# Mutating a minibinder against a Syntrophobacterales thioesterase

The target is a thioesterase from Syntrophobacterales.

Target sequence: MMTSTEPSLAEYPVVIELPVLWGQMDAFQHVNNTVYFRFFESARIAYGDRIGTHEFMRTTGIGPILAATSCRFLKPLRYPDTVLVGCRTLRLEAAVMDQEYAVFSRRQQRLAATGTGQVVAYDYQRLKKSAYPEELLERVRRLEHL

Starting minibinder: DDDEEDVPVLSVEVVRLPDGEVFVYVQIEPDPDDPDVMKEIIPLVMSEAEYRRANKDGYTFRLRLANGSLVTALVKNNEVRVKRKR

This is the structural model for those sequences.
């Protein structure tokens, strides 16, 4: 039975490709749970590159910090494999991006995981929460058609 | 509250990083209406000082899961309690 709630990678403006490495597996011969959060992190960084996060961080000192994340594990991953990892922002506020991630297994031809990330604006010079630069918010809105 | 329901917490693992960050990995029972989900894990990220303060006074994280549901995770007394909003 086809699931009606499984997202398509076409819905993600940023998708990266990562190899599953032998050393990422644990004693049970599946990719360790913590690696899935690393996949999300890599996609989140690529998303940041698309919207120019590093430039805003350099000029304003304000950038993202992850406050909370989640992962729904749908299929175990094993070496060898290649995953496609999507990142999108479903909800955007002045100080918060609520992001969603998807991990697609090429070997299994299935979504292996989905996840979320609450990414808050942080002032790294003053070491406190902040708001995102307006131009960065506009780039996210444009990228996500919000 | 009839808008929220308790979510069984299956495990909590606290990982302290050298830079002073604390990751609290909370494994919850997946939504029974989504049978394809094998397990669901929510890392809560905070500083060591924030973790100590949360355990003393309580602190609630709010997070939207991938299926759209809102969850709250209360950290207090070295425990985590999770509720899902329908």
């Amino acid at each position: 039975m086809m699931t009606s709630t499984e997202p398509s990678l076409a819905e993600y403006p940023v998708v990266i490709e990562l190899p599953v490495l032998w050393g990422q597996m644990d004693a049970f011969q599946h990719v360790n749970n913590t690696v899935y959060f690393r996949f999300f992190e890599s996609a989140r960084i690529a998303y940041g590159d698309r919207i120019g996060t590093h430039e805003f961080m350099r000029t304003t000192g304000i950038g993202p910090i992850l406050a909370a994340t989640s992962c729904r594990f749908l299929k175990p991953l094993r070496y060898p494999d290649t995953v496609l990892v999507g990142c999108r922002t479903l909800r955007l506020e002045a100080a918060v991006m609520d992001q969603e991630y998807a991990v697609f297994s090429r070997r299994q031809q299935r979504l292996a995981a989905t996840g979320t990330g609450q990414v808050v604006a942080y002032d790294y010079q003053r070491l406190k929460k902040s708001a995102y630069p307006e131009e960065l918010l506009e780039r996210v809105r444009r990228l996500e058609h919000l | 509250d009839d808008d929220e329901e308790d979510v069984p917490v299956l495990s909590v693992e606290v990982v302290r990083l050298p830079d002073g960050e604390v990751f609290v990995y909370v494994q919850i029972e997946p939504d029974p209406d989504d049978p394809d989900v094998m397990k669901e894990i929510i890392p809560l990220v905070m500083s060591e000082a924030e973790y100590r303060r949360a355990n003393k006074d309580g602190y609630t994280f709010r997070l939207r899961l991938a299926n759209g549901s809102l969850v709250t995770a209360l950290v207090k007394n070295n425990e985590v309690r999770v509720k899902r909003k329908r």

All structures and binding changes described here are computed predictions, not laboratory measurements.

## 1. Lys39→Asn

The Lys39→Asn variant is one to drop, as it is predicted to bind the target worse. The mutation shortens a side chain in the binder's third strand and removes its positive charge. Neither version can be placed reliably on the target, so contacts offer no explanation. The starting sequence remains the working design.

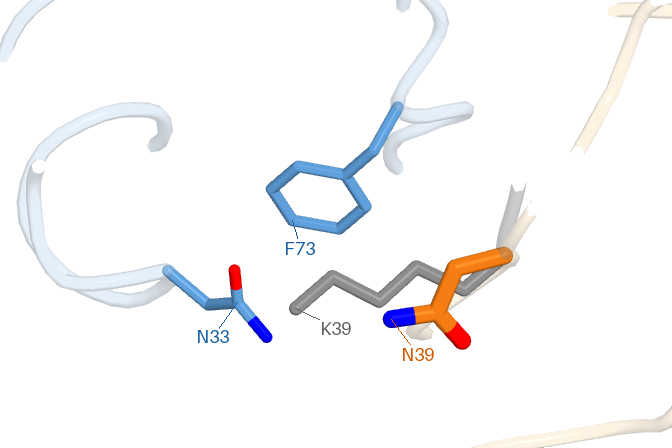
Lys39→Asn with target Asn33 and Phe73; in the close-ups, the old side chain is gray, the new one orange and target residues blue. Only one of the repeated predictions is pictured each time, with dashes for its possible hydrogen bonds; the text counts only contacts that most of the models share.

## 2. Arg64→Ala

Arg64→Ala is worth a look because it impairs predicted binding. A long, charged side chain in the binder's fourth strand shrinks to a methyl group. The binder's placement is uncertain before and after, so no particular contact can be blamed. Arg64 stays.

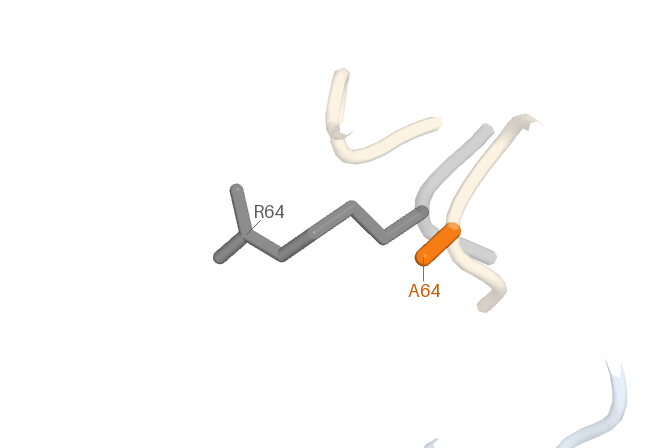
Arg64→Ala, with no target residue near enough to draw.

## 3. Val37→Lys

Val37→Lys is a predicted loss for binding. It puts a flexible, positive side chain in place of a small hydrophobic one in a binder loop. Again, neither version settles into a trustworthy position, leaving the cause unknown. Val37 is retained.

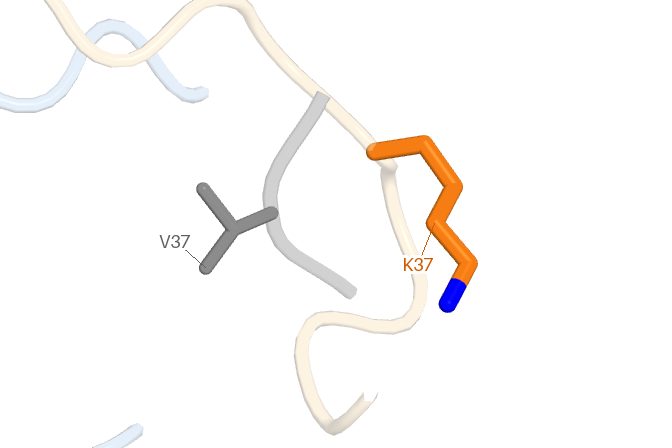
Val37→Lys, with the old binder overlaid on the new pose and no target residue within drawing range.

## 4. Leu17→Glu

With Leu17→Glu, the binder may well bind far more avidly, according to the prediction. The earlier design has no dependable placement, and Glu17, in the binder's first strand, makes no lasting contact with the target. The benefit therefore seems indirect: replacing a hydrophobic side chain with a charged one might favor a different fold or docking arrangement. This variant becomes the working design.

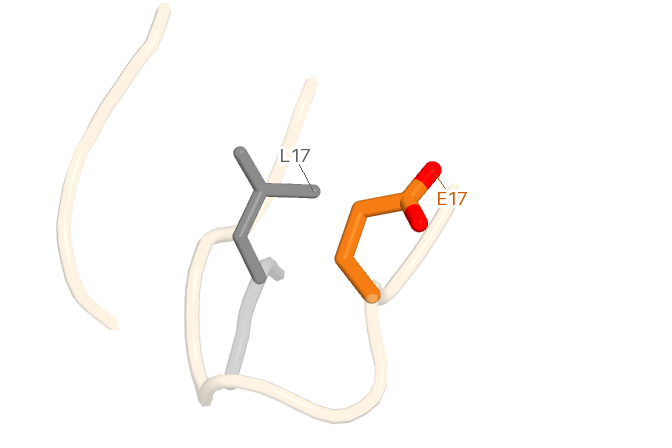
Leu17→Glu, with no target residue close enough to show.

## 5. Met38→Gln

Modelling Met38→Gln suggests poorer binding. Met38, in the binder's third strand, forms a backbone hydrogen bond with target Phe73 and rests against the target loop residues Leu74, Lys75 and Pro76. Glutamine preserves the bond and the Leu74 contact but loses the other two. Although similar in length, its polar amide probably suits this surface less well than methionine's nonpolar tip. Met38 stays.

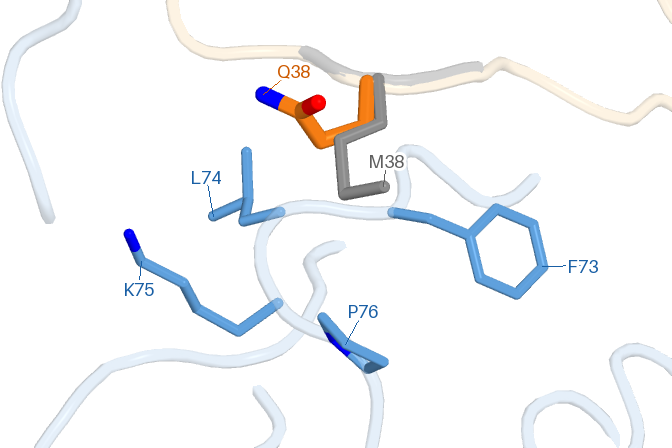
Met38→Gln with target Phe73, Leu74, Lys75 and Pro76.

## 6. Lys39→Arg

The Lys39→Arg form of the binder is predicted to grip the target less tightly. Lys39 hydrogen-bonds to Asn33 in a target helix, lies against target Phe73 and pairs with its backbone. Arginine does all three and keeps the charge, so the contacts do not explain the loss. Its broader tip may simply fit less well. The mutation is discarded.

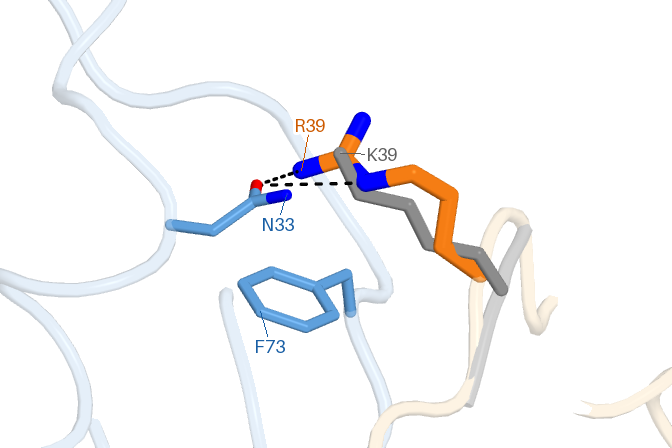
Lys39→Arg with target Asn33 and Phe73.

## 7. Ile41→Lys

The Ile41→Lys variant is rejected, with far worse predicted binding. Ile41, in the binder's third strand, nestles against target Asn33, Phe37 and Phe73 while its backbone hydrogen-bonds to target Cys71. With lysine, the binder can no longer be docked with confidence. Burying a charge between two aromatic rings is a likely source of the penalty.

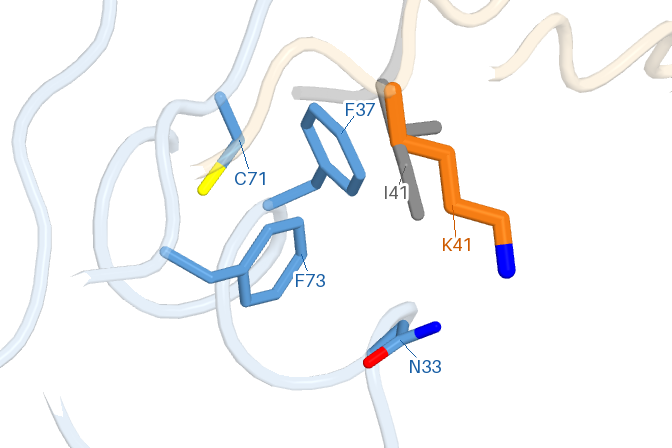
Ile41→Lys, with the variant overlaid on the earlier pose beside target Asn33, Phe37, Cys71 and Phe73.

## 8. Asn67→Asp

Asn67→Asp is worth a look because it improves predicted binding. Asn67, in a binder loop, only grazes target Arg72. Aspartate has almost the same shape but carries a negative charge, and it forms a salt bridge with that arginine. Binder Glu40 gains a salt bridge to Arg72 as well, so charge complementarity plausibly accounts for the improvement. Asp67 joins Glu17 in the working design.

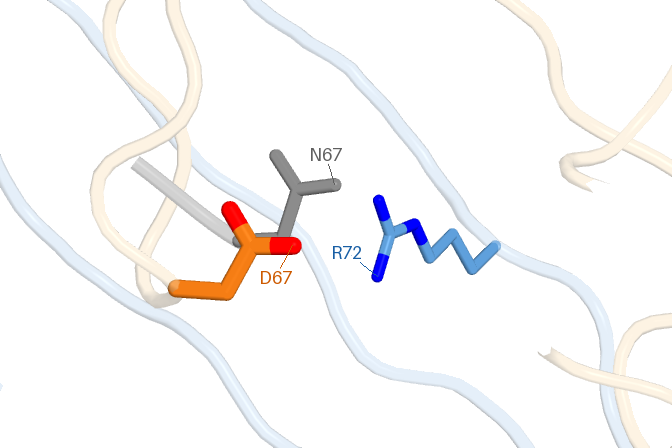
Asn67→Asp with target Arg72.

## 9. Val45→Ala

Val45→Ala is predicted to be roughly binding-neutral. Val45, further along the binder's third strand, touches target Leu66 and Ala67 and makes a backbone hydrogen bond with the latter. Alanine holds none of these contacts consistently, which suggests that this end of the strand contributes little. With nothing gained, Val45 stays.

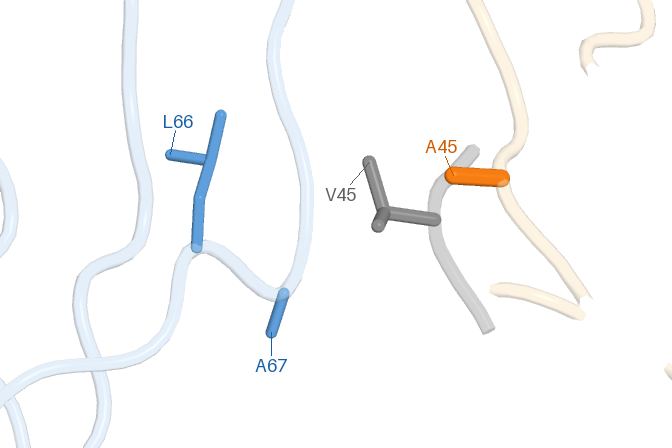
Val45→Ala with target Leu66 and Ala67.

## 10. Lys39→Gln

With Lys39→Gln, the modelled binder may well bind far less avidly. Glutamine retains the hydrogen bond to target Asn33 and both interactions with target Phe73, although neighboring binder Met38 loses contact with target Lys75. That seems a small change for so large a drop. Lysine's charge may matter, but charge alone cannot be enough, since arginine also falls short. Lys39 is retained.

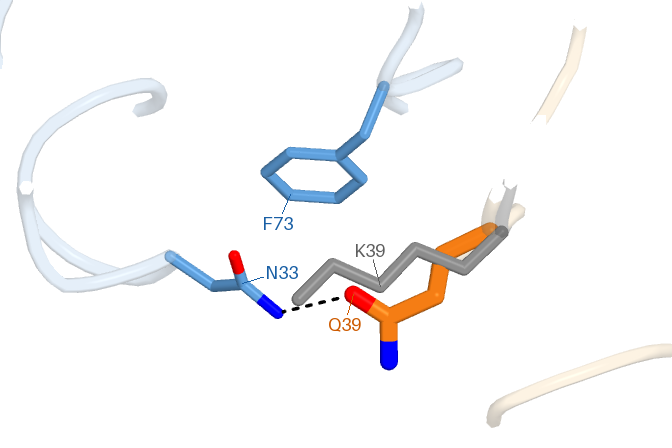
Lys39→Gln with target Asn33 and Phe73.

## 11. Arg62→Leu

Evaluating Arg62→Leu computationally suggests poorer binding. Arg62, in the binder's fourth strand, makes a hydrogen bond with target Gln118 that involves the backbone. Leucine has no persistent target contact, and binder Arg64 also loses its contact with target Arg91. A long, polar side chain may help hold this strand against the target. Arg62 stays.

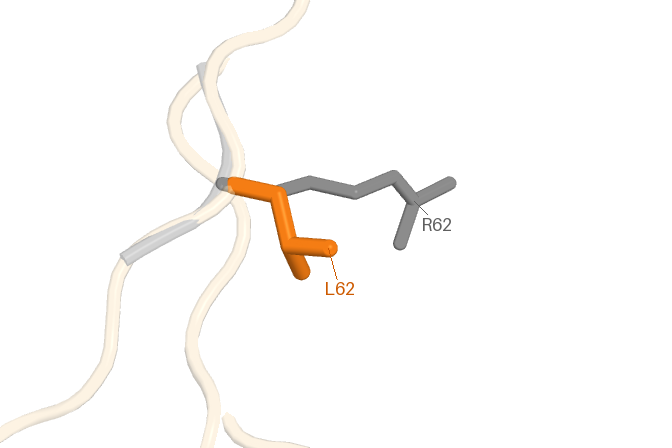
Arg62→Leu, with the old binder overlaid on the new pose and no target residue near enough to draw.

## 12. Glu40→Asp

The Glu40→Asp form is predicted to grip the target far less tightly. Glu40, in the binder's third strand, lies along target Arg72 and forms a salt bridge with it. Aspartate has the same charge but one methylene fewer, and the binder's placement becomes unreliable. Side-chain reach, or aspartate's weaker preference for β-strands, may be responsible. The mutation is not kept.

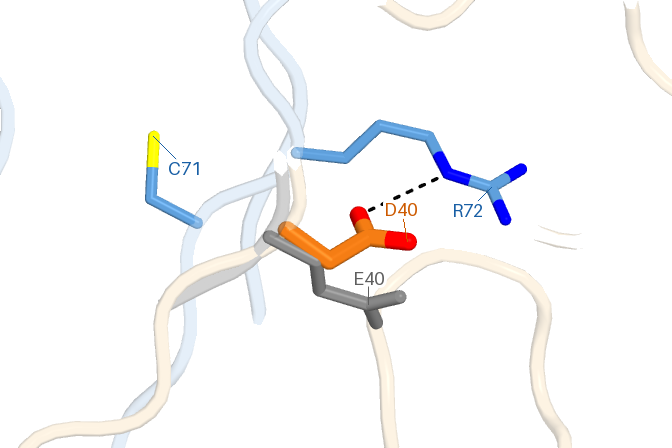
Glu40→Asp with target Cys71 and Arg72.

## 13. Ile41→Asp

The Ile41→Asp variant is another to drop, as its predicted binding is far worse. Isoleucine's contacts with target Asn33, Phe37, Cys71 and Phe73 give way to an uncertain docking. Both charge signs now fare badly here, which points to a need for a nonpolar side chain.

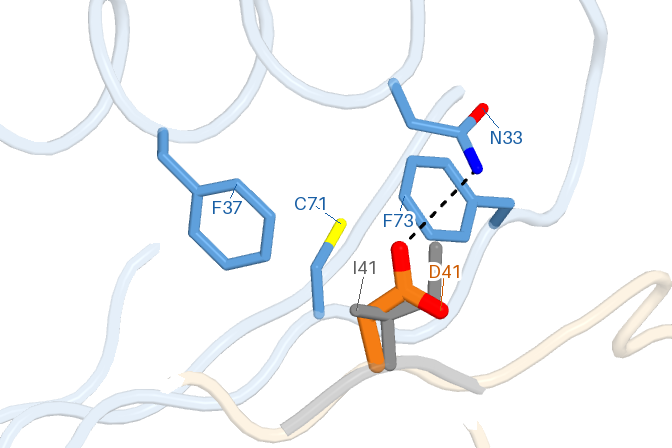
Ile41→Asp with target Asn33, Phe37, Cys71 and Phe73.

## 14. Ile41→Gln

Ile41→Gln is worth a look because it severely impairs predicted binding. Glutamine keeps the backbone bond to target Cys71 and the contact with Phe73, but loses target Asn33 and Phe37. The salt bridge from binder Asp67 to target Arg72 also disappears. Even uncharged polarity appears ill-suited to this aromatic patch, and Ile41 stays.

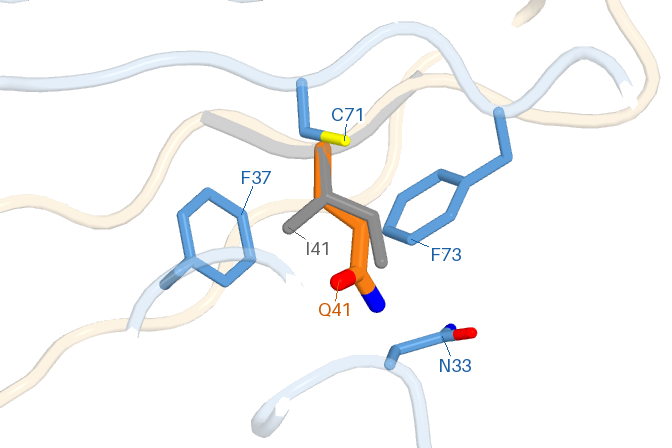
Ile41→Gln with target Asn33, Phe37, Cys71 and Phe73.

## 15. Ile41→Val

Ile41→Val is a predicted loss for binding, though a milder one than the polar replacements. Valine still meets target Phe37 and Phe73 and bonds to the Cys71 backbone, but it no longer reaches target Asn33. Its branched, hydrophobic character seems suitable, while isoleucine's extra carbon probably fills the site better. Ile41 is retained.

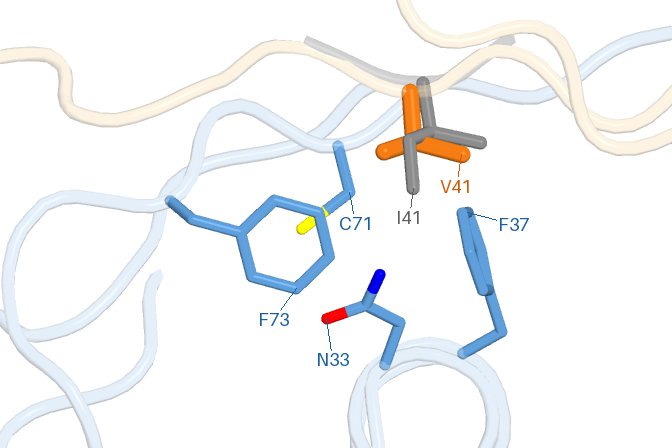
Ile41→Val with target Asn33, Phe37, Cys71 and Phe73.

## 16. Arg16→His

With Arg16→His, the binder is expected to bind much as before. Neither side chain at this position in the binder's first strand engages the target consistently, which fits the indifference to its size and charge. The working design keeps Arg16.

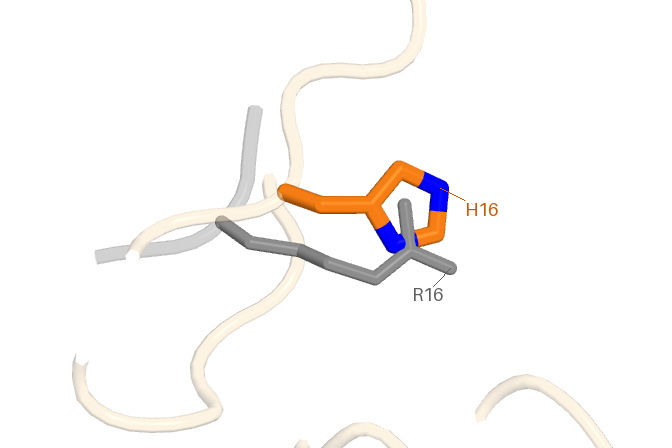
Arg16→His, with no target residue within drawing range.

## 17. Lys39→Gly

Modelling Lys39→Gly suggests far poorer binding. Glycine removes the side chain that meets target Asn33 and Phe73, and the complex no longer has a dependable arrangement. Added backbone flexibility may also disturb strand pairing at Phe73. Lysine, predicted to outperform every replacement tried here, stays.

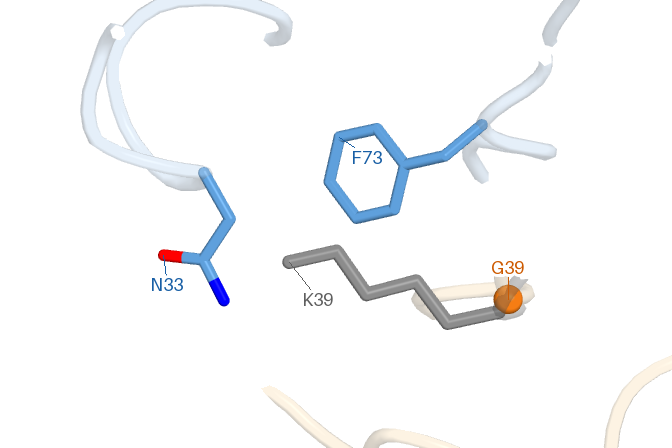
Lys39→Gly with target Asn33 and Phe73.

## 18. Pro43→Asn

The Pro43→Asn form is predicted to grip the target far more tightly. Pro43, in the binder's third strand, touches target Phe37 and Thr69 and has a backbone hydrogen bond to Thr69. Asparagine keeps that bond and the Phe37 contact but no longer presses against Thr69. Binder Glu40 loses its salt bridge to target Arg72, and binder Arg64 its contact with target Arg91.

These contacts do not explain the gain. Proline lacks a backbone NH and constrains the chain, so replacing it may allow a more regular strand. Asn43 enters the working design.

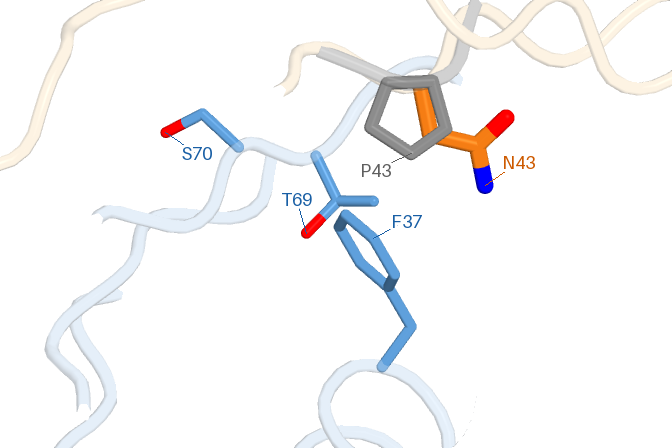
Pro43→Asn with target Phe37, Thr69 and Ser70.

## 19. Asp36→Glu

The Asp36→Glu variant brings no clear gain or loss in predicted binding. Both acidic side chains, in a binder loop, only brush target Phe73 and Leu74, so the extra length probably has little to act on. Asp36 stays.

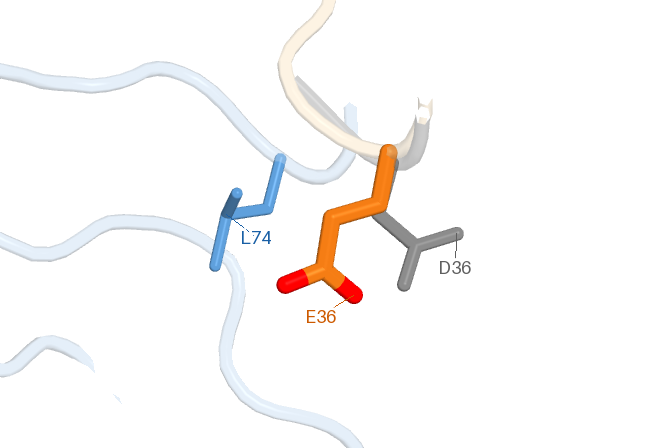
Asp36→Glu with target Leu74.

## The final design

The best design overall is Leu17→Glu/Asn67→Asp/Pro43→Asn. It is predicted to bind far better than the starting sequence, with a confidently modelled interface.

Final sequence: DDDEEDVPVLSVEVVREPDGEVFVYVQIEPDPDDPDVMKEIINLVMSEAEYRRANKDGYTFRLRLADGSLVTALVKNNEVRVKRKR

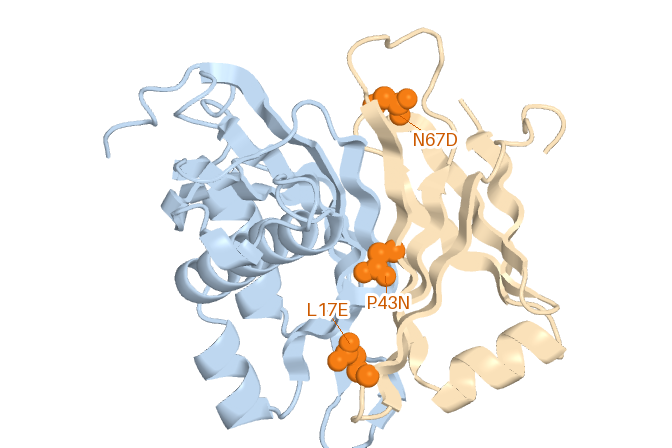
The final complex, with the target pale blue, the binder pale orange and side chains that differ from the start as orange spheres.

## What this target wants from a binder

The predictions favor a binder strand paired with the target's own. Binder Met38 and Lys39 make backbone hydrogen bonds to target Phe73, Ile41 to Cys71, Asn43 to Thr69 and Val45 to Ala67. Asparagine is much preferred to proline at binder position 43, whereas position 45 tolerates alanine.

Along this strand, the favored side chains are a nonpolar methionine at 38 for the target's Leu74–Pro76 loop, lysine at 39 for target Asn33 and Phe73, and isoleucine at 41 for target Phe37 and Phe73. Binder Tyr25 also touches target Thr34 and Phe37, but is untested.

Target Arg72 appears to favor acidic neighbors, although its partner varies. In the final model its salt bridge comes from binder Asp34 rather than Asp67, with Val37, Glu40 and Ala66 lying against it. Binder Arg62 and Arg64 add hydrogen bonds to target Gln118 and Thr116 and are favored over the replacements tried, even though Arg64 sits near the like charge of target Arg91. Away from the interface, glutamate is strongly preferred to leucine at binder position 17.

The predictions argue most strongly against polar or charged residues at binder position 41, glutamine or glycine at 39, and shortening Glu40 to aspartate.